The surface that this binder covers on KhpA, a bacterial RNA-binding protein, is a largely helical patch of leucines, isoleucine and phenylalanines, bordered by lysines and arginines. A 74-residue minibinder lies across it, making contact mainly through its first and third helices.

Target sequence: MLYRLCLFLVSALVDDPTQIEIERIETEKIDIILIKAGKEDQGKIVGKKGKTIDSLRTFLAGIANRVGKEIVVDIIEK

Starting binder sequence: SEDDVDLYKAFHPIAKLVVKFYRLEGVPEKAIKRLEKRLEKVKNAIESGDPKAGLLVAQLISAIIDATIEYLYN

Folding the sequences together gives this model.
């Protein structure tokens, strides 16, 4: 569920979601989501002063914590 | 203020998308409408410069998380 929500949110933020690559490492305790995007799309996902990616992280972390998991969401350059 | 505007610009679109995702995932419409009402309160607080806008954002996040657990994890 957390992966699908993250993919939905990121896809809605960028101009061409087919150019976004997401890697997922899911364990019993930790979900790691790496978003691979071109530089312009990184800016749209990160937002001014990082506020967009921070809002996304806050929401996903809140859900994960309620079900006993941690989540790491980060963006790396393609 | 500029900080309040930045908060609205970053948070509100994300929260709207989360509610849209929940509707697509089958969260009952009554619950969706309650979340949308909270979204409107946040929007109005940001636009009016309400100093409690941050508190309203936190309450909205908590309500969205509660709905996720109630309807999507159970």
């Amino acid at each position: 569920m957390l992966y699908r929500l993250c993919l939905f949110l990121v896809s809605a933020l960028v101009d061409d979601p087919t150019q976004i690559e997401i890697e997922r490492i899911e364990t019993e305790k930790i979900d790691i989501i790496l978003i691979k995007a071109g530089k312009e799309d990184q800016g749209k996902i990160v937002g001014k002063k990082g506020k967009t990616i921070d809002s996304l992280r806050t929401f996903l972390a809140g859900i994960a914590n309620r079900v006993g998991k941690e989540i790491v969401v980060d963006i790396i350059e393609k | 203020s500029e900080d309040d505007v930045d908060l609205y610009k970053a948070f509100h679109p994300i929260a709207k998308l989360v509610v849209k995702f929940y509707r697509l995932e089958g969260v009952p419409e009554k619950a969706i409408k309650r979340l949308e009402k909270r979204l409107e309160k946040v929007k109005n607080a940001i636009e009016s410069g309400d100093p409690k806008a941050g508190l309203l954002v936190a309450q909205l996040i908590s309500a969205i998380i509660d709905a996720t657990i109630e309807y999507l994890y159970n």

Every structure and every effect on binding here is computed, not measured. Each step mutates the parent sequence, meaning the best design so far, and only improvements are carried forward.

Binder Val18, in helix 1, rests against target Leu9 and Phe59. What does Val18Ile do?

Prediction: It scores above the starting design and becomes the parent sequence. Isoleucine keeps both partners, and the backbone of binder Ala10 gains a hydrogen bond to target Ser55. The extra carbon probably fills this hydrophobic space more completely.

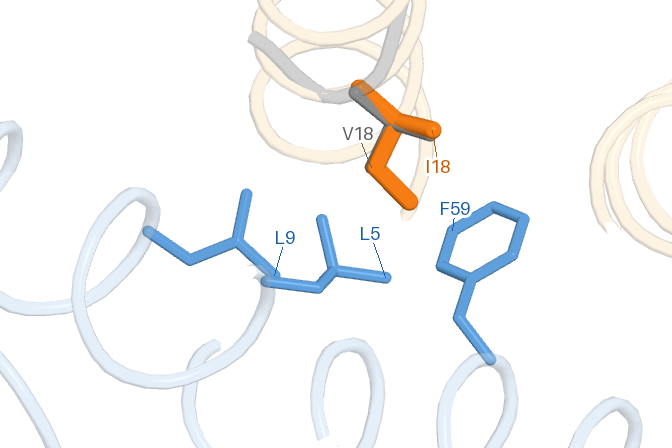
Val18Ile near target Leu5, Leu9 and Phe59, with the old side chain gray, the new one orange and the target's residues blue. Each close-up shows one of several predicted models, with close polar atoms joined by dashes; some don't hold up in repeat predictions, and the text doesn't count them.

Further along helix 1, binder Glu25 forms a salt bridge with target Arg4. How does Glu25Tyr fare?

Prediction: It is expected to reduce affinity sharply. Tyrosine lies against Arg4 without pairing charges, and binder Ala10 and Ile14 lose their contacts with target Ser55. A bulky ring here may disturb the seating of the helix.

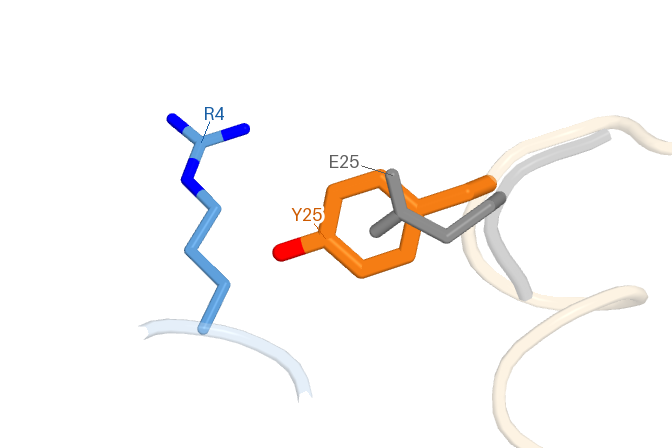
Glu25Tyr beside target Arg4.

Binder Ile14, in helix 1, touches target Leu9, Ser55 and Phe59. What follows from Ile14Phe?

Prediction: A large predicted loss. The ring keeps Leu9 and Ser55 and reaches target Thr52 and Leu56, but leaves Phe59, while binder Phe11 and Ile18 also shed contacts. It seems too large to fit without displacing its neighbors.

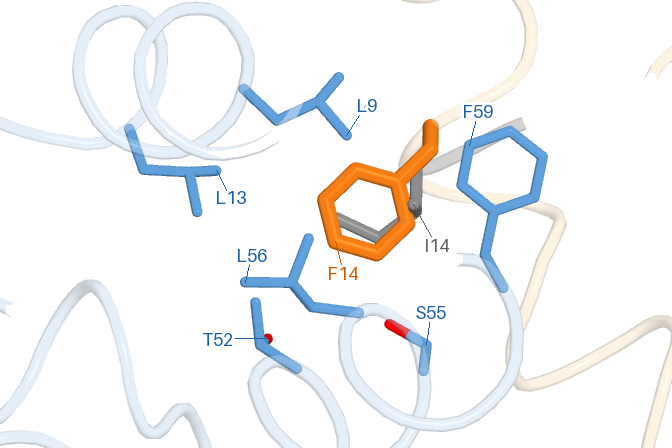
Ile14Phe among target Leu9, Leu13, Thr52, Ser55, Leu56 and Phe59.

One turn along, binder Leu17 meets target Leu9 and Ala12. Does Leu17Ile, a change of shape at equal size, matter?

Prediction: It scores far below the parent sequence. Isoleucine adds target Phe8 and Leu13 to its partners, yet binder Phe11, Ile14 and Ile61 all lose target Phe59. Branching next to the backbone may shift the helix, so that local gains cost packing elsewhere.

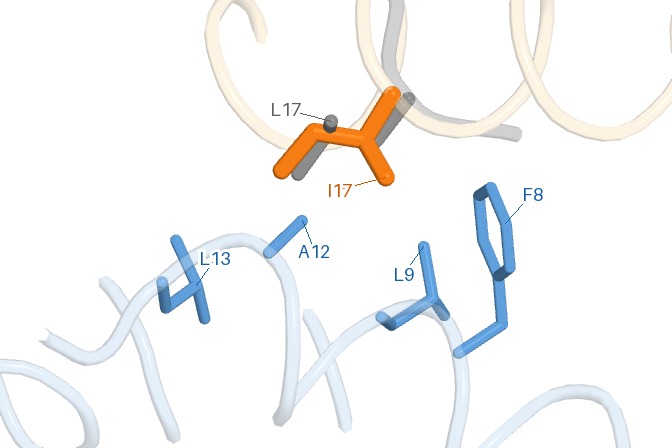
Leu17Ile with target Phe8, Leu9, Ala12 and Leu13.

What about Leu17Val, which shortens the same binder side chain facing target Leu9 and Ala12?

Prediction: It underperforms badly in silico. Valine keeps both partners and adds target Phe8, but binder Phe11 comes away from target Thr58 and Phe59. Like isoleucine, valine branches at the beta carbon and favors helices less than leucine does, which may contribute.

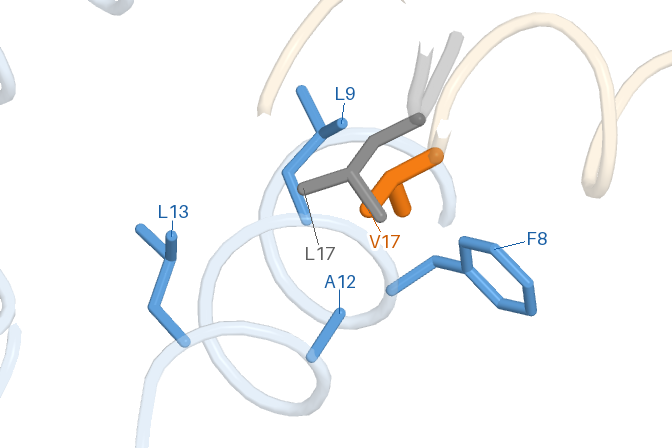
Leu17Val with target Phe8, Leu9, Ala12 and Leu13.

Binder Phe21, in helix 1, sits against target Arg4, Leu5 and Phe8. What happens with Phe21Trp?

Prediction: The mutation is predicted to be strongly deleterious. Tryptophan retains Leu5 and Phe8 but loses Arg4, and binder Lys20 parts from target Phe8. The site probably accommodates a single ring better than a fused pair.

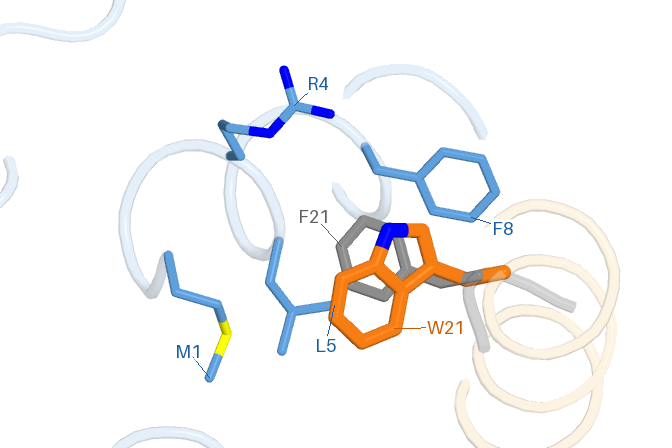
Phe21Trp near target Met1, Arg4, Leu5 and Phe8.

Back at binder Leu17, next to target Leu9 and Ala12, how does the aromatic mutation Leu17Phe compare?

Prediction: It scores far below the parent sequence. The ring touches target Ala12 and Leu13 but gives up Leu9, and binder Phe11 loses target Ser55 and Thr58. With smaller, equal-sized and larger replacements all disfavored, leucine's particular shape appears to matter.

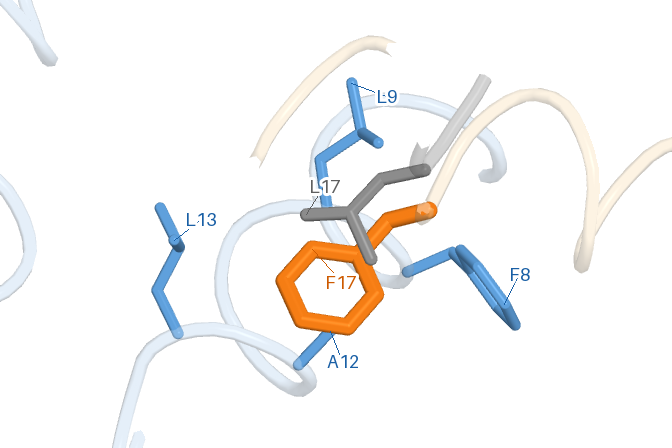
Leu17Phe with target Phe8, Leu9, Ala12 and Leu13.

In helix 3, binder Ile61 leans on target Phe59. What is the effect of Ile61Asp?

Prediction: Affinity is expected to fall steeply. Aspartate finds no stable partner on the target. The change removes hydrophobic cover from Phe59 and likely places a charge where it is poorly solvated.

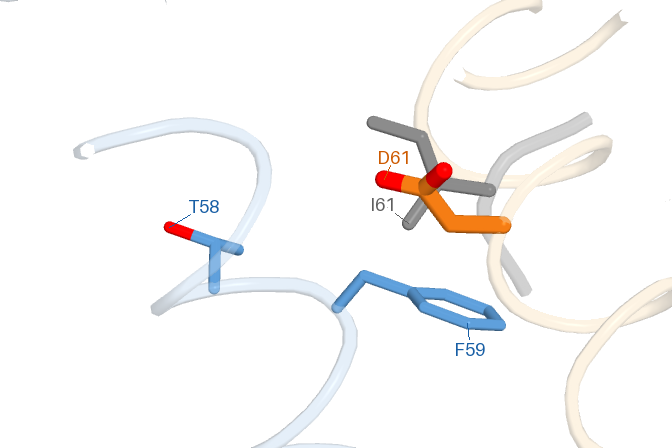
Ile61Asp beside target Thr58 and Phe59.

Binder Thr68, also in helix 3, contacts target Met1 and Ile63. Where does Thr68Ala land?

Prediction: It scores far above the parent sequence and is carried forward. Alanine keeps only Ile63, but binder Ile14 now reaches target Leu13, binder Ala15 meets target Phe59, and binder Asp3 gains a backbone hydrogen bond to target Lys51. A small, helix-favoring residue without a hydroxyl to bury may let the surfaces settle together.

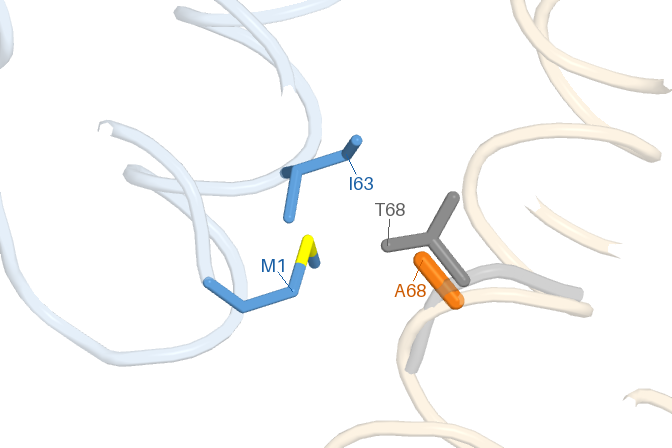
Thr68Ala near target Met1 and Ile63.

Binder Glu25 still pairs with target Arg4. What does the uncharged amide of Glu25Asn do?

Prediction: It is predicted to be neutral, so glutamate stays. Asparagine makes no lasting target contact, which suggests that the salt bridge contributes little and that tyrosine's penalty has another source, perhaps its bulk.

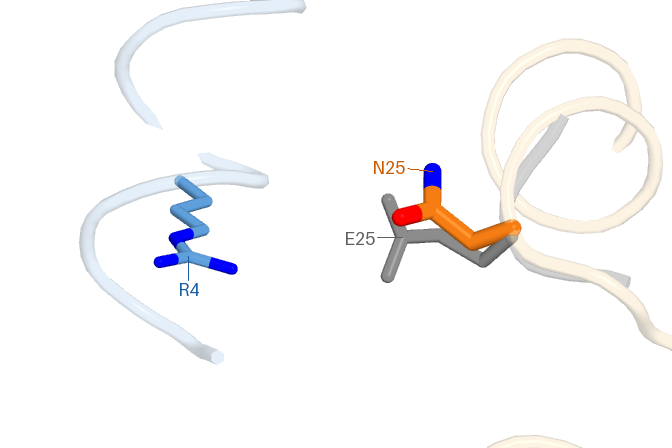
Glu25Asn beside target Arg4.

Binder Ala15, in helix 1, now touches target Phe59. How does the interface respond to Ala15Trp?

Prediction: With a large predicted loss. Tryptophan contacts target Ser55 and Phe59, while binder Phe11 loses target Thr58 and Phe59. The new ring probably competes for space that Phe11 already uses.

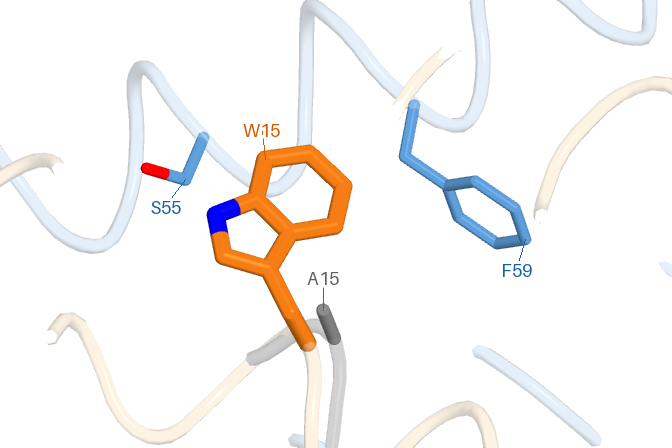
Ala15Trp with target Ser55 and Phe59.

Binder Tyr22, in helix 1, only grazes target Ile63. What comes of Tyr22Val?

Prediction: It is expected to reduce affinity greatly. Valine has no consistent target contact, and the small changes elsewhere do not explain so large an effect. Tyrosine might instead support the binder's own fold.

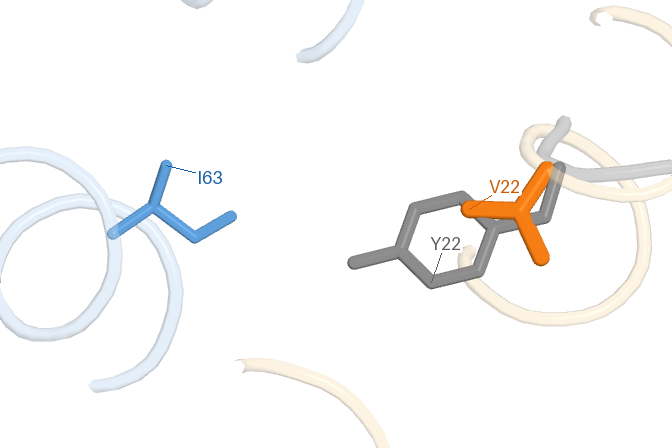
Tyr22Val near target Ile63.

Returning to binder Glu25 and its salt bridge with target Arg4, what should we expect of Glu25Trp?

Prediction: It underperforms the parent sequence in silico. Tryptophan rests against Arg4, and binder Asp3 loses its backbone hydrogen bond to target Lys51. Since both aromatics are disfavored and asparagine is tolerated, bulk is a likelier cause than the missing charge.

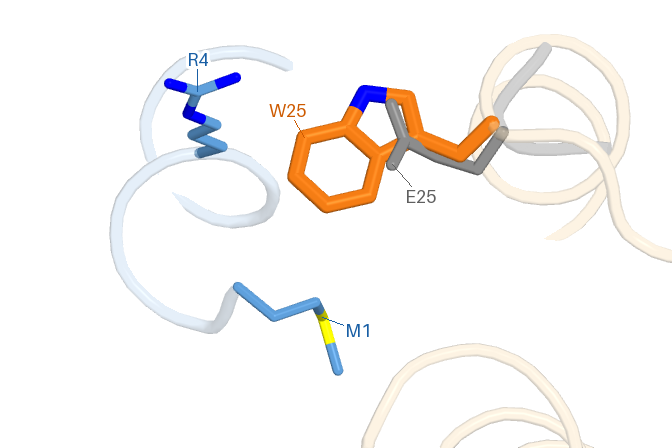
Glu25Trp with target Met1 and Arg4.

Binder Lys20, in helix 1, lies on target Phe8, while binder Ile65, in helix 3, meets target Gly62, Ile63 and Arg66. What does Lys20Arg+Ile65Val do?

Prediction: The pair scores about level with the parent sequence and is not kept. Both new residues retain the old partners. Each conservative change may be tolerated, although opposing effects could also cancel.

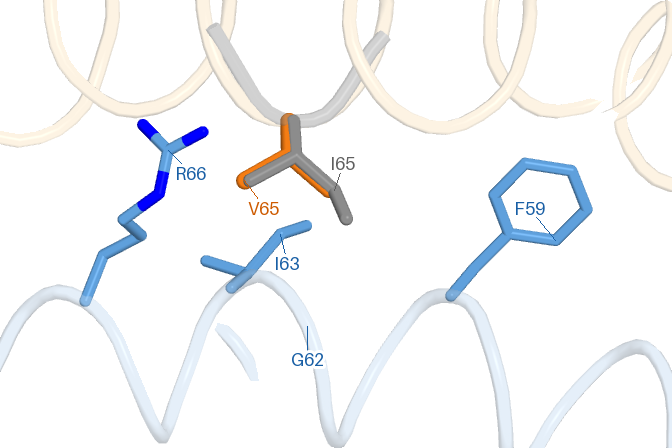
Ile65Val among target Phe59, Gly62, Ile63 and Arg66.

Binder Ile64, in helix 3, is another neighbor of target Phe59. How does Ile64Met perform?

Prediction: It is predicted to be deleterious. Methionine still touches Phe59, but binder Ile14 loses that ring as binder Ile65 gains it. A flexible chain may brace this hydrophobic cluster less well than isoleucine.

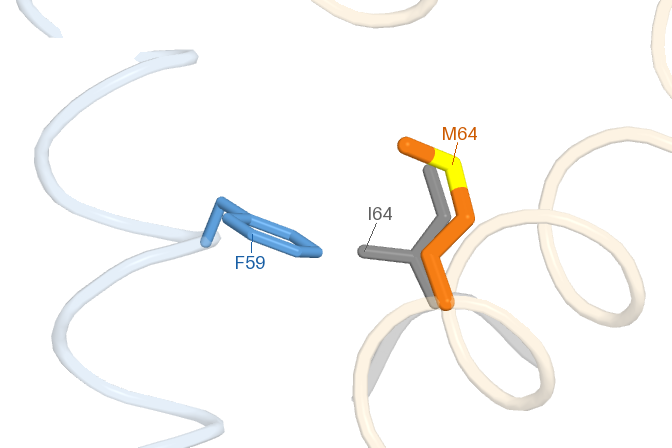
Ile64Met beside target Phe59.

Binder Leu7, in helix 1, touches target Lys51, and binder Leu72, in helix 3, touches target Met1. What results from Leu7Ser+Leu72Phe?

Prediction: A predicted gain, and both mutations join the parent sequence. The partners are unchanged, so the contacts offer no explanation. Serine may suit the polar surroundings of Lys51, and phenylalanine may cover Met1 better, but neither can be credited separately.

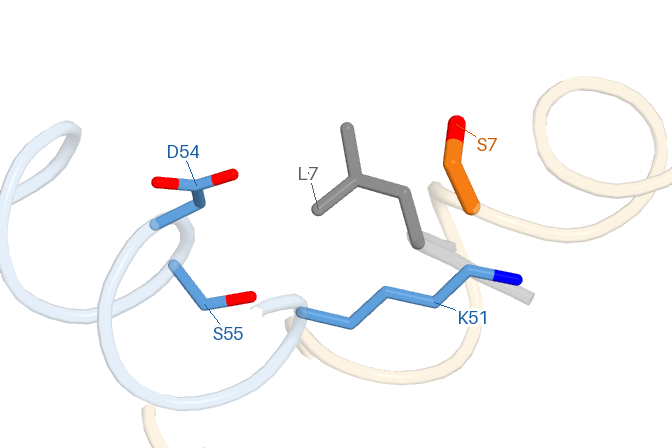
Leu7Ser near target Lys51, Asp54 and Ser55.

At the start of helix 1, binder Asp3 forms a salt bridge with target Lys49. What does Asp3Trp bring?

Prediction: It scores below the parent sequence. Tryptophan lies instead against target Ser55, Thr58 and Phe59, while binder Ala10, Phe11 and Ile14 lose contacts. Such different partners suggest that the binder shifts to accommodate the ring, at the expense of existing packing.

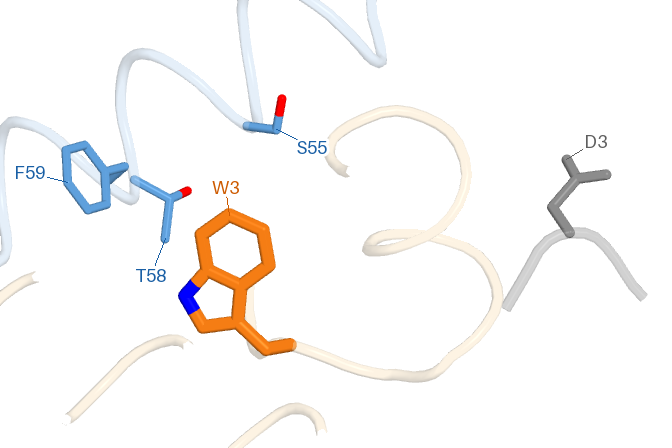
Asp3Trp with target Ser55, Thr58 and Phe59, the old binder superimposed on the new pose.

Binder Ser7 sits against target Lys51. How does the longer polar side chain of Ser7Gln fare?

Prediction: Affinity is expected to stay about the same, and serine remains. Glutamine keeps the contact and adds hydrogen bonds to the backbone of target Lys51 and to target Ser55. These may merely replace bonds to water, for little net benefit.

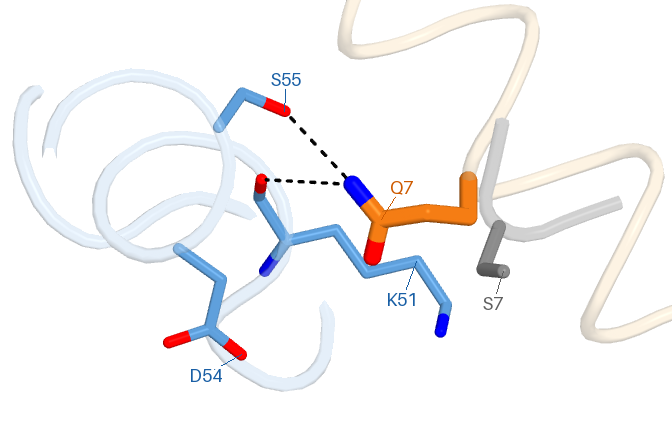
Ser7Gln near target Lys51, Asp54 and Ser55.

The best design in the series carries Leu7Ser+Val18Ile+Thr68Ala+Leu72Phe. It far outperforms the starting design in silico, and its interface is predicted with confidence.

Final binder sequence: SEDDVDSYKAFHPIAKLIVKFYRLEGVPEKAIKRLEKRLEKVKNAIESGDPKAGLLVAQLISAIIDAAIEYFYN

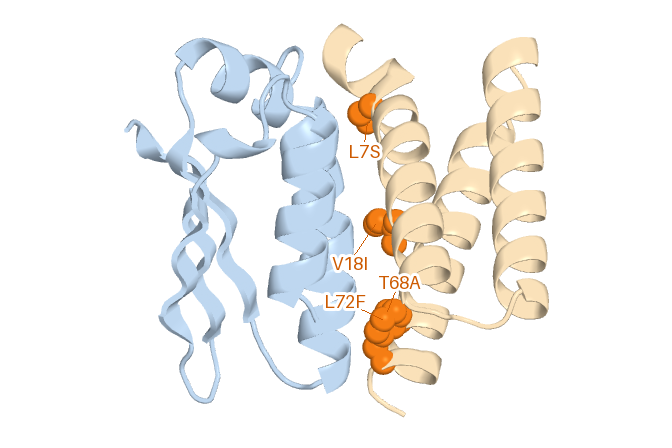
The whole final complex, with the target pale blue, the binder pale orange and the side chains that differ from the start as orange spheres.

What, then, does KhpA want from a binder? The predictions favor closely fitted hydrophobic side chains. Binder Phe11, Ile14, Ala15, Ile18, Ile61 and Ile64 surround target Phe59, while binder Leu17 and Phe21 cover the target helix bearing Leu5, Phe8, Leu9 and Ala12. Among the residues compared, the favored ones are isoleucine at binder positions 14, 18, 61 and 64, leucine at 17, phenylalanine at 21, alanine at 15 and 68, and tyrosine at 22 despite its marginal contact.

At the edges, the predictions favor a polar residue at binder position 7 together with phenylalanine at 72, aspartate over tryptophan at 3, and either glutamate or asparagine at 25. They argue against larger rings at 14, 15, 17 and 21, aromatics at 25, beta-branching at 17, methionine at 64 and a negative charge at 61. A new contact is not in itself a predicted gain, especially when packing elsewhere is given up to make it.